Side chains at the interface of a minibinder and GlcG

The surface covered by the binder was a mostly helical patch on the bacterial Glc operon protein GlcG, where charged and polar side chains lay beside aromatic and aliphatic ones. The binder was a minibinder of 92 residues. All structures and binding effects described here came from computation, and none was measured.

Target sequence: MDYTRTVHDLTLIAAQTLIDYGLQLATERNVKISIAIADRAGALLAFLRMDDAPMVTIDVAIGKAHSAALLNAPSKQFEDFINTGITSMVTTPNILPLQGGVPVIHKDHVVGAVGISGASGYVDNEIATILADYVK

Starting binder sequence: GPDYEVEITAPDGSTAVADVTLDPETLIPKVEVDLDAPPLDLDDADADPEPLQGPDGYSLVVRRRPGAREVSRSFRRVLARKAMREYEELLQ

Here is the predicted structure of the unmutated complex.
Amino acid sequence: MDYTRTVHDLTLIAAQTLIDYGLQLATERNVKISIAIADRAGALLAFLRMDDAPMVTIDVAIGKAHSAALLNAPSKQFEDFINTGITSMVTTPNILPLQGGVPVIHKDHVVGAVGISGASGYVDNEIATILADYVK
Amino acid sequence: GPDYEVEITAPDGSTAVADVTLDPETLIPKVEVDLDAPPLDLDDADADPEPLQGPDGYSLVVRRRPGAREVSRSFRRVLARKAMREYEELLQ
């Protein structure tokens, strides 16, 4: 019986790689976004805001990444709950129920999360999903 | 043919070449490493002027194939890192 366990977090190099990738994806899609990479606990590891991404995207991208880490699931899950009528889900503490947050899973371990804000919800979530899947 | 190539130079001076093909929509790099490939015979003008320093004394040079889409220098680092990880997996 061990009193401790090992956990796995994204490295800074991994977080920087995801940011570089996300920037290229945003450029190809002609969108201006903020990209947030969080560790497994939902704490910010790395962040980039493109020129001309609206200031509101800063906290929204961080909140989406934070939410996905806390949920161990895409933040779209909560958006879907609300859009299908379970509106009480907006009261869940520390969850931003907007799609565009996706947990990063590496060898069956949740190691962090990605949050994207600045495009449509669909495009934010598409980019976040591509980035999260890159690490697998 | 590939869109990019990554020339991997070991500390002992030996080289390998990674061929990189980019998915046109997601840009996911698909990498194939040839441990026995000779050094690339491409014009240095297409190579990244500053090689990426890899782990344990490795050096990585990213080269664009003629006619391939341009990507940013920061994304070339993504390609180099992917190539190095694929190379390390082959050595295990």

At the start, the binder's first helix lay against target Thr17, Asp20, Tyr21 and Gln24. Its third strand and nearby loops also met Tyr21 and Gln24, and reached target Leu25, Glu28, Arg29, Ile130 and Tyr134. Each variant was built from, and compared with, the best design so far, called the template.

With threonine in place of both Ser14, in the binder's second strand, and Ser74, in its first helix, the binder was predicted to bind far less avidly. Ser14 had made no lasting contact with the target, while Ser74 had rested against target Asp20. The variant could not be placed reliably on GlcG, and this pair alone could not show which replacement was responsible.

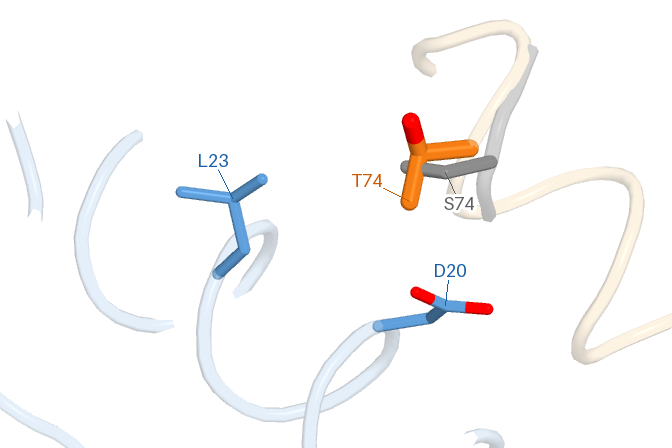
Threonine in place of binder Ser74 is shown near target Asp20 and Leu23, with the old side chain gray, the new one orange and the target's residues blue. Dashes in these pictures mark polar contacts in a single prediction; the discussion ignores those that don't recur across predictions.

Grafting glutamine onto the template in place of both Glu25, in a loop, and Leu27, in the third strand, greatly loosened its predicted grip. Glu25 had hydrogen-bonded through the backbone to target Arg29, and Leu27 had nestled against target Gln24, Leu25 and Glu28. No dependable binding arrangement emerged. A polar amide may have been a poor substitute for leucine's hydrocarbon, although the two replacements were not separated.

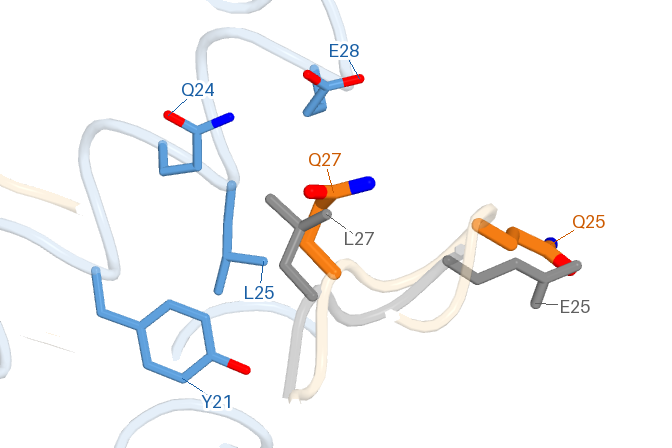
Glutamines in place of binder Leu27 and Glu25 are shown with target Tyr21, Gln24, Leu25 and Glu28.

The computed affinity of the variant with tryptophan in place of Phe75, in the binder's first helix, came out far behind the template's. The phenyl ring had lain against target Tyr21 and Gln24, whereas the variant found no convincing position. Tryptophan is also aromatic, but its double ring may have been too large for the space.

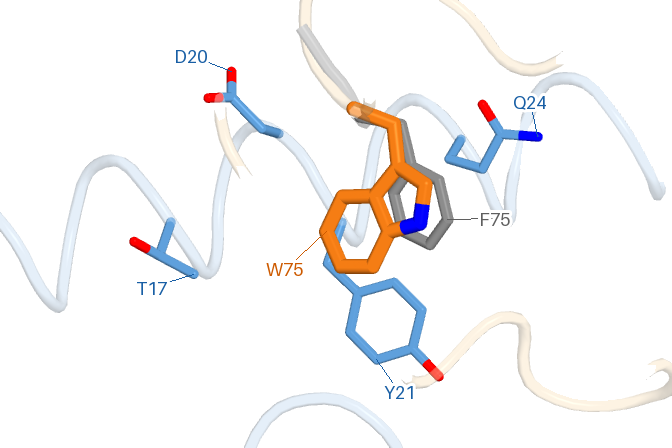
Tryptophan in place of binder Phe75 is shown with target Thr17, Asp20, Tyr21 and Gln24.

With threonine in place of helical Ser74 as the only replacement, the binder was expected to bind much less avidly. Serine had sat against target Asp20, and with threonine the complex again became uncertain. This replacement was thus enough for a large loss without any change at binder Ser14. Threonine's extra methyl group may have crowded the contact, and its branching next to the backbone tends to suit helices poorly.

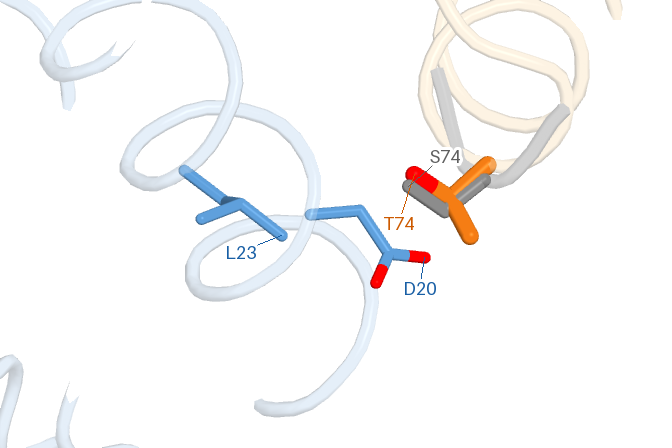
Threonine in place of binder Ser74 is shown beside target Asp20 and Leu23.

Putting methionine in place of Arg81, further along the same binder helix, loosened the modelled grip. Arginine had formed a hydrogen bond with target Thr17 and a salt bridge with target Asp20, while the uncharged methionine only grazed Thr17. Binder Val78 gained contact with target Tyr134, but this apparently did not make up for the lost polar interactions.

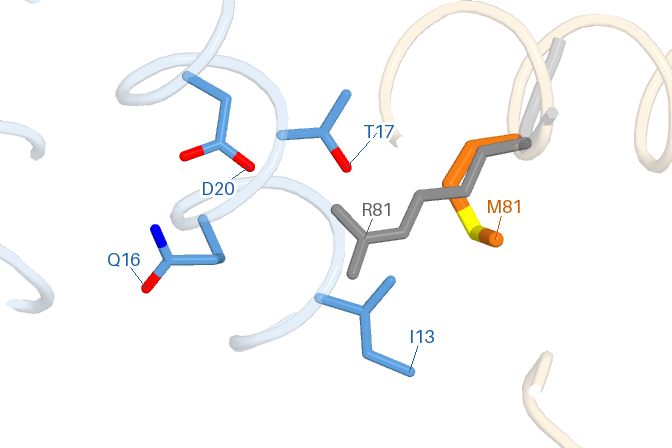
Methionine in place of binder Arg81 is shown with target Ile13, Gln16, Thr17 and Asp20.

The predicted affinity of the variant with threonine in place of Ser72, in a binder loop, came out about even with the template's. Both residues hydrogen-bonded to target Gln24 through backbone and side chain, presumably because both offered a hydroxyl group. Elsewhere, binder Glu25 lost its bond to target Arg29 and binder Leu27 lost touch with target Leu25, at no evident cost. The template kept serine.

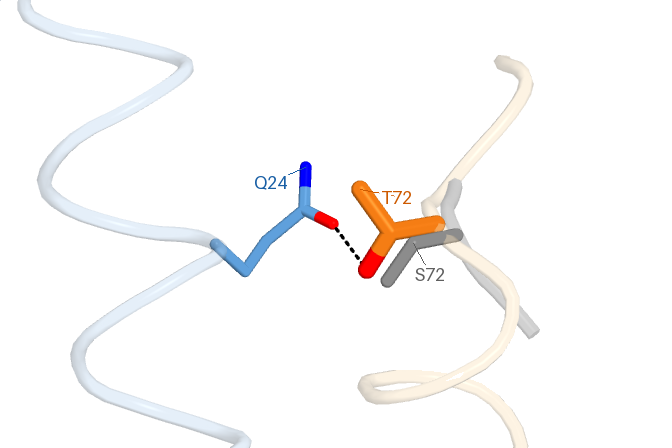
Threonine in place of binder Ser72 is shown beside target Gln24.

With threonine in place of the loop residue Arg69, the binder was predicted to bind less avidly. Arginine had formed a salt bridge with target Glu28, but threonine made no sustained contact with the target. A short, neutral side chain probably lacked both the reach and the charge to engage that carboxylate.

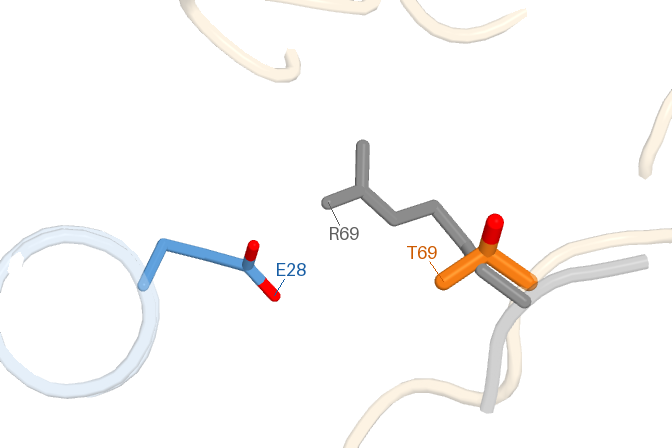
Threonine in place of binder Arg69 is shown with target Glu28.

Introducing methionine in place of Leu27, in the third strand, weakened the template's computed grip. Methionine touched the same target residues, Gln24, Leu25 and Glu28, and binder Val78 and Lys82 gained contact with target Tyr134. However, the backbone hydrogen bonds from binder Glu25 to target Arg29 and from binder Ile28 to target Tyr21 disappeared, as did the contact of binder Val71 with target Gln24. Leucine's compact, branched shape may have seated its neighbours better.

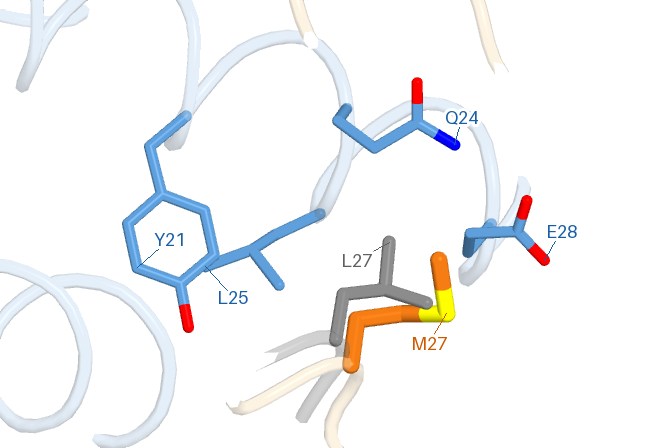
Methionine in place of binder Leu27 is shown with target Tyr21, Gln24, Leu25 and Glu28.

The expected affinity of the variant with valine in place of Ile28, in the third strand, and tyrosine in place of the loop residue Arg69 fell far behind. Ile28 had made a backbone hydrogen bond to target Tyr21, and Arg69 had paired with target Glu28. No trustworthy model of the complex resulted. Removing the positive charge plausibly contributed, as it seemed to with threonine, but valine's share remained unknown.

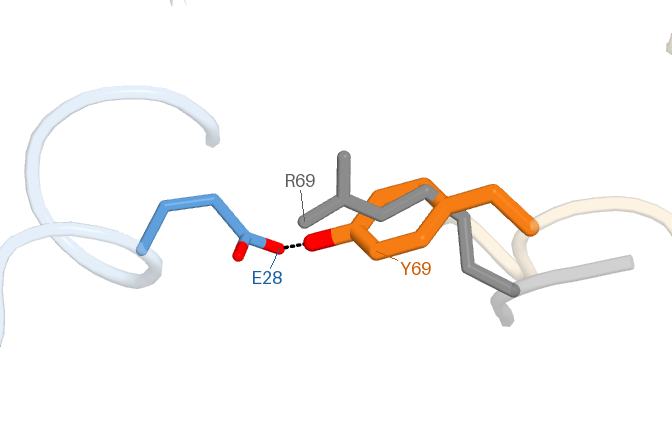
Tyrosine in place of binder Arg69 is shown with target Glu28.

With lysine in place of Arg69 and tyrosine in place of Val71, both in a binder loop, the binder was predicted to bind more avidly. Lysine preserved the salt bridge with target Glu28, and tyrosine took over valine's contact with target Gln24, perhaps offering a broader surface. Binder Leu27 gained a backbone hydrogen bond to target Tyr21, and binder Val78 gained both packing and a backbone hydrogen bond with target Tyr134. Meanwhile, binder Glu25 lost its bond to target Arg29, and binder Thr26 let go of target Tyr21 and Ile130. Neither replacement could be credited alone, and both entered the new template.

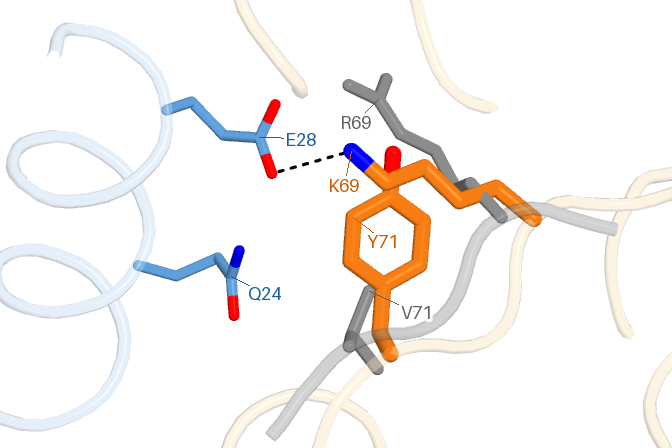
Tyrosine in place of binder Val71 and lysine in place of binder Arg69 are shown with target Gln24 and Glu28.

Grafting lysine onto this template in place of the loop residue Glu25 left its predicted grip essentially unchanged. Glutamate had only brushed target Arg29, whereas lysine made a backbone hydrogen bond to it. Binder Arg85 also ceased to lie near the similarly charged target Lys107. The tolerance of reversed charge suggested that the side chain at position 25 mattered little, and glutamate stayed.

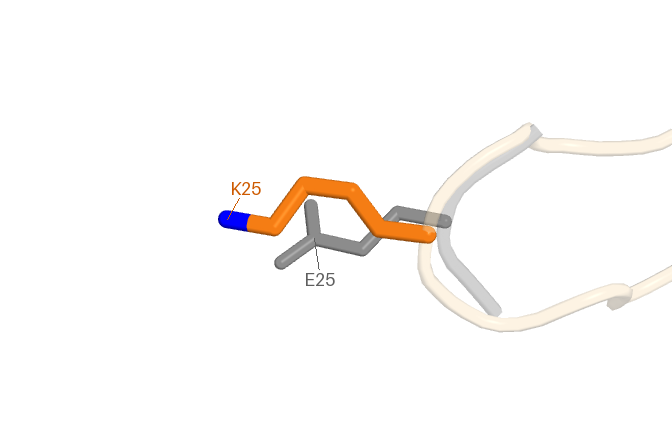
Lysine in place of binder Glu25 is shown with no target residue near enough to be drawn.

The modelled affinity of the variant with methionine in place of helical Phe75 came out far behind the template's. Phenylalanine had still been lying against target Tyr21 and Gln24, and without it no credible arrangement was found. Methionine is hydrophobic but flexible, and probably could not reproduce a flat, rigid face.

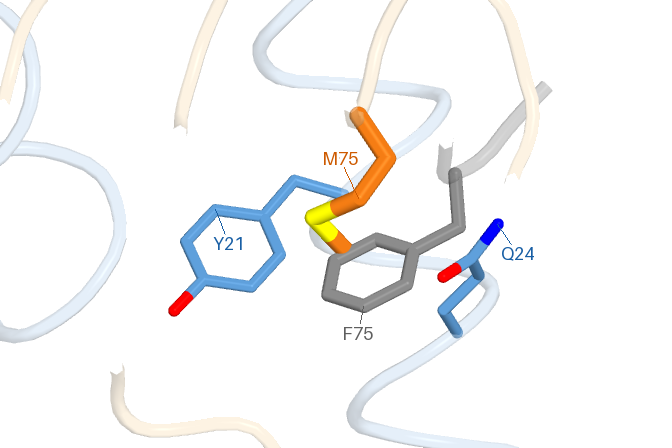
Methionine in place of binder Phe75 is shown with target Tyr21 and Gln24.

With methionine in place of Pro29, in the third strand, and tyrosine in place of Lys82, in the first helix, the binder was expected to bind far less avidly. Pro29 had made only glancing contact with target Tyr21, while Lys82 had leaned on target Tyr134 and hydrogen-bonded with it, including to its backbone. The variant's position on GlcG was unresolved. Losing either proline's rigidity or lysine's interactions could have been responsible.

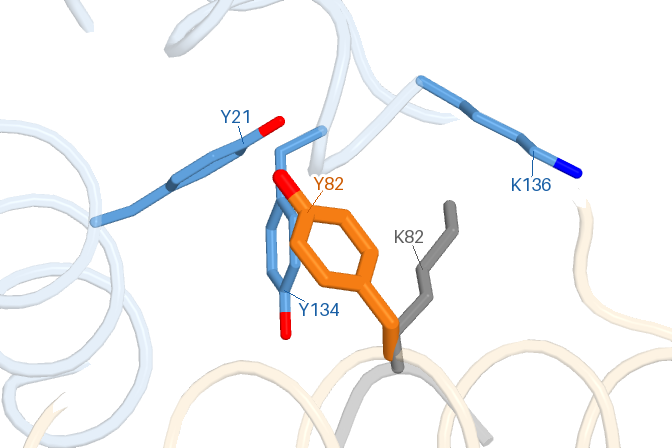
Tyrosine in place of binder Lys82 is shown with target Tyr21, Tyr134 and Lys136, the variant being overlaid on the template's pose.

Placing leucine in the binder's helix in place of Phe75 sharply loosened the computed grip. Where the ring had met target Tyr21 and Gln24, no reliable contacts could be assigned to leucine, because the whole placement was uncertain. Together with methionine, this suggested that hydrophobicity alone was insufficient there.

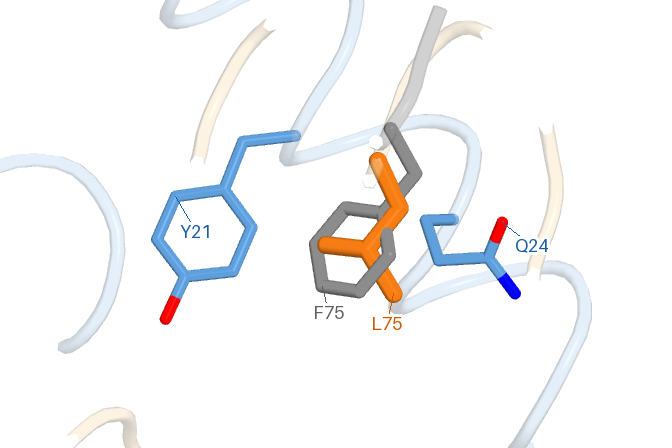
Leucine in place of binder Phe75 is shown with target Tyr21 and Gln24, the variant being overlaid on the template's pose.

The predicted affinity of the variant with tyrosine in place of Ile28, in the third strand, came out ahead. Isoleucine had been touching target Ile130, whereas tyrosine lay against target Tyr134 and made a backbone hydrogen bond to target Tyr21. Binder Leu27 gave up its own bond to Tyr21, but binder Glu25 regained its bond to target Arg29, and binder Thr26 recovered its bond to Tyr21 and its contact with Ile130. The larger residue may have reseated the strand and adjoining loop. This variant became the template.

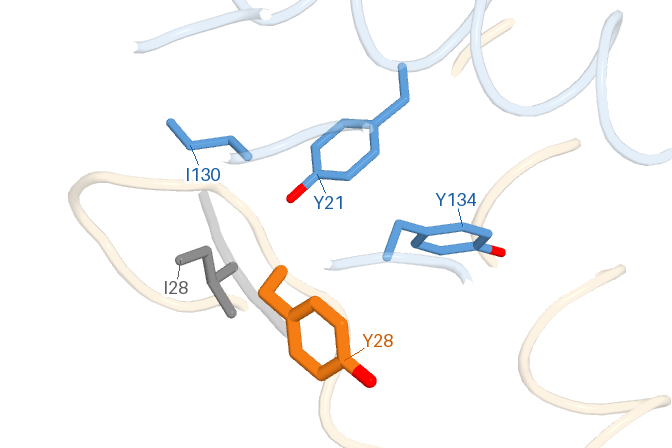
Tyrosine in place of binder Ile28 is shown with target Tyr21, Ile130 and Tyr134.

With lysine in place of Arg77, in the first helix, the binder was predicted to bind much less avidly. Arginine had formed a salt bridge with target Asp20, but lysine held no persistent contact, and the binder shifted on the target. Since the charge was conserved, arginine's longer reach or forked hydrogen-bonding group was probably what mattered.

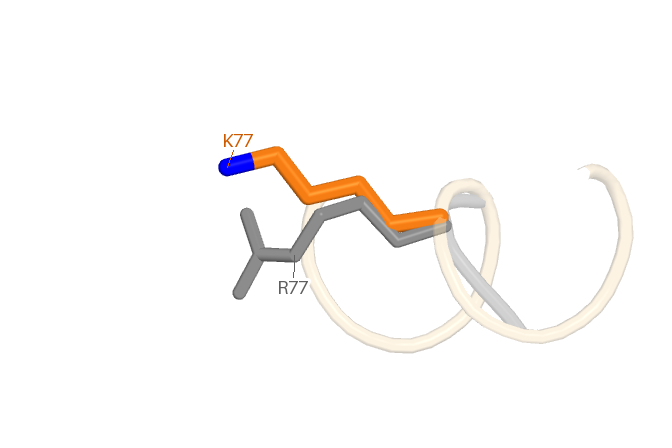
Lysine in place of binder Arg77 is shown with the old binder overlaid on the new pose and no target residue close enough to be drawn.

Grafting leucine into the same helix in place of Arg76 improved the template's modelled grip. Neither residue had a stable contact with GlcG, and binder Tyr28 even lost its contact with target Tyr134, so the contacts did not explain the gain. An effect within the binder itself was possible. Leucine was carried forward.

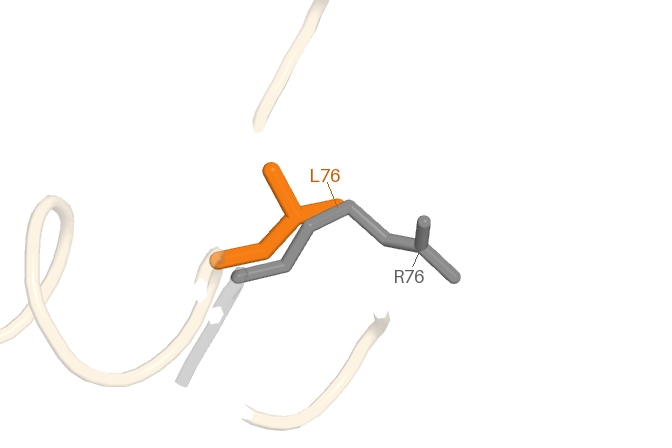
Leucine in place of binder Arg76 is shown with no target residue within drawing range.

The computed affinity of the variant with histidine in place of helical Phe75 came out far behind. Phenylalanine's fit against target Tyr21 and Gln24 gave way to a complex that could not be modelled with any assurance. Histidine kept a flat ring, but a smaller and more polar one. All the replacements tried here thus pointed to a combined need for phenylalanine's size, shape and nonpolar character.

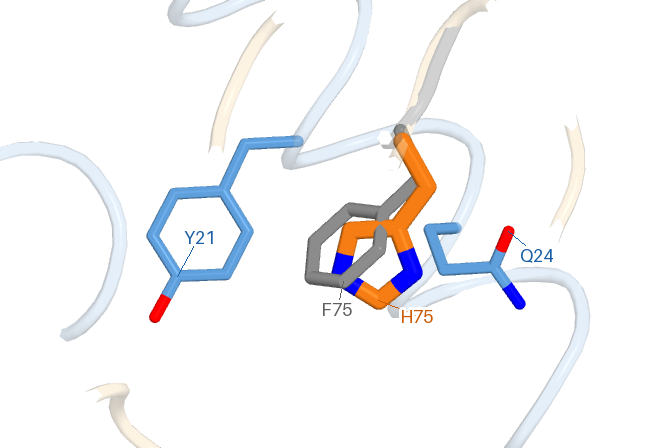
Histidine in place of binder Phe75 is shown with target Tyr21 and Gln24, the variant being overlaid on the template's pose.

The best design overall carried Tyr28, Lys69, Tyr71 and Leu76. It was predicted to bind far better than the starting binder, and its interface was modelled with confidence.

Final binder sequence: GPDYEVEITAPDGSTAVADVTLDPETLYPKVEVDLDAPPLDLDDADADPEPLQGPDGYSLVVRRRPGAKEYSRSFLRVLARKAMREYEELLQ

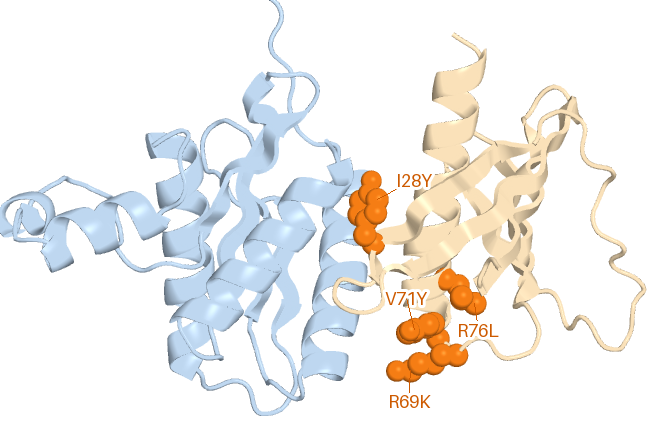
The whole final complex is shown with the target pale blue, the binder pale orange and the side chains that differ from the start as orange spheres.

The predictions favored a binder that covered target Tyr21 and Gln24 with phenylalanine at position 75, and met target Gln24, Leu25 and Glu28 with leucine at 27. Around target Asp20 and Thr17, they favored a small serine at 74 and arginines at 77 and 81. Opposite target Glu28, they favored a long, positive side chain at 69, where lysine served well alongside tyrosine at 71. Tyrosine at 28 and leucine at 76 each helped, the latter without a direct contact. Binder Pro29, Val78 and Lys82 met target Tyr134 in the final model, though none was tested alone.

The modelled interface tolerated replacements at binder positions 25 and 72. It disfavored removing the positive charge at 69 or 81, and even mild-looking replacements elsewhere: methionine at 27, threonine at 74, lysine at 77, and each alternative tried for Phe75.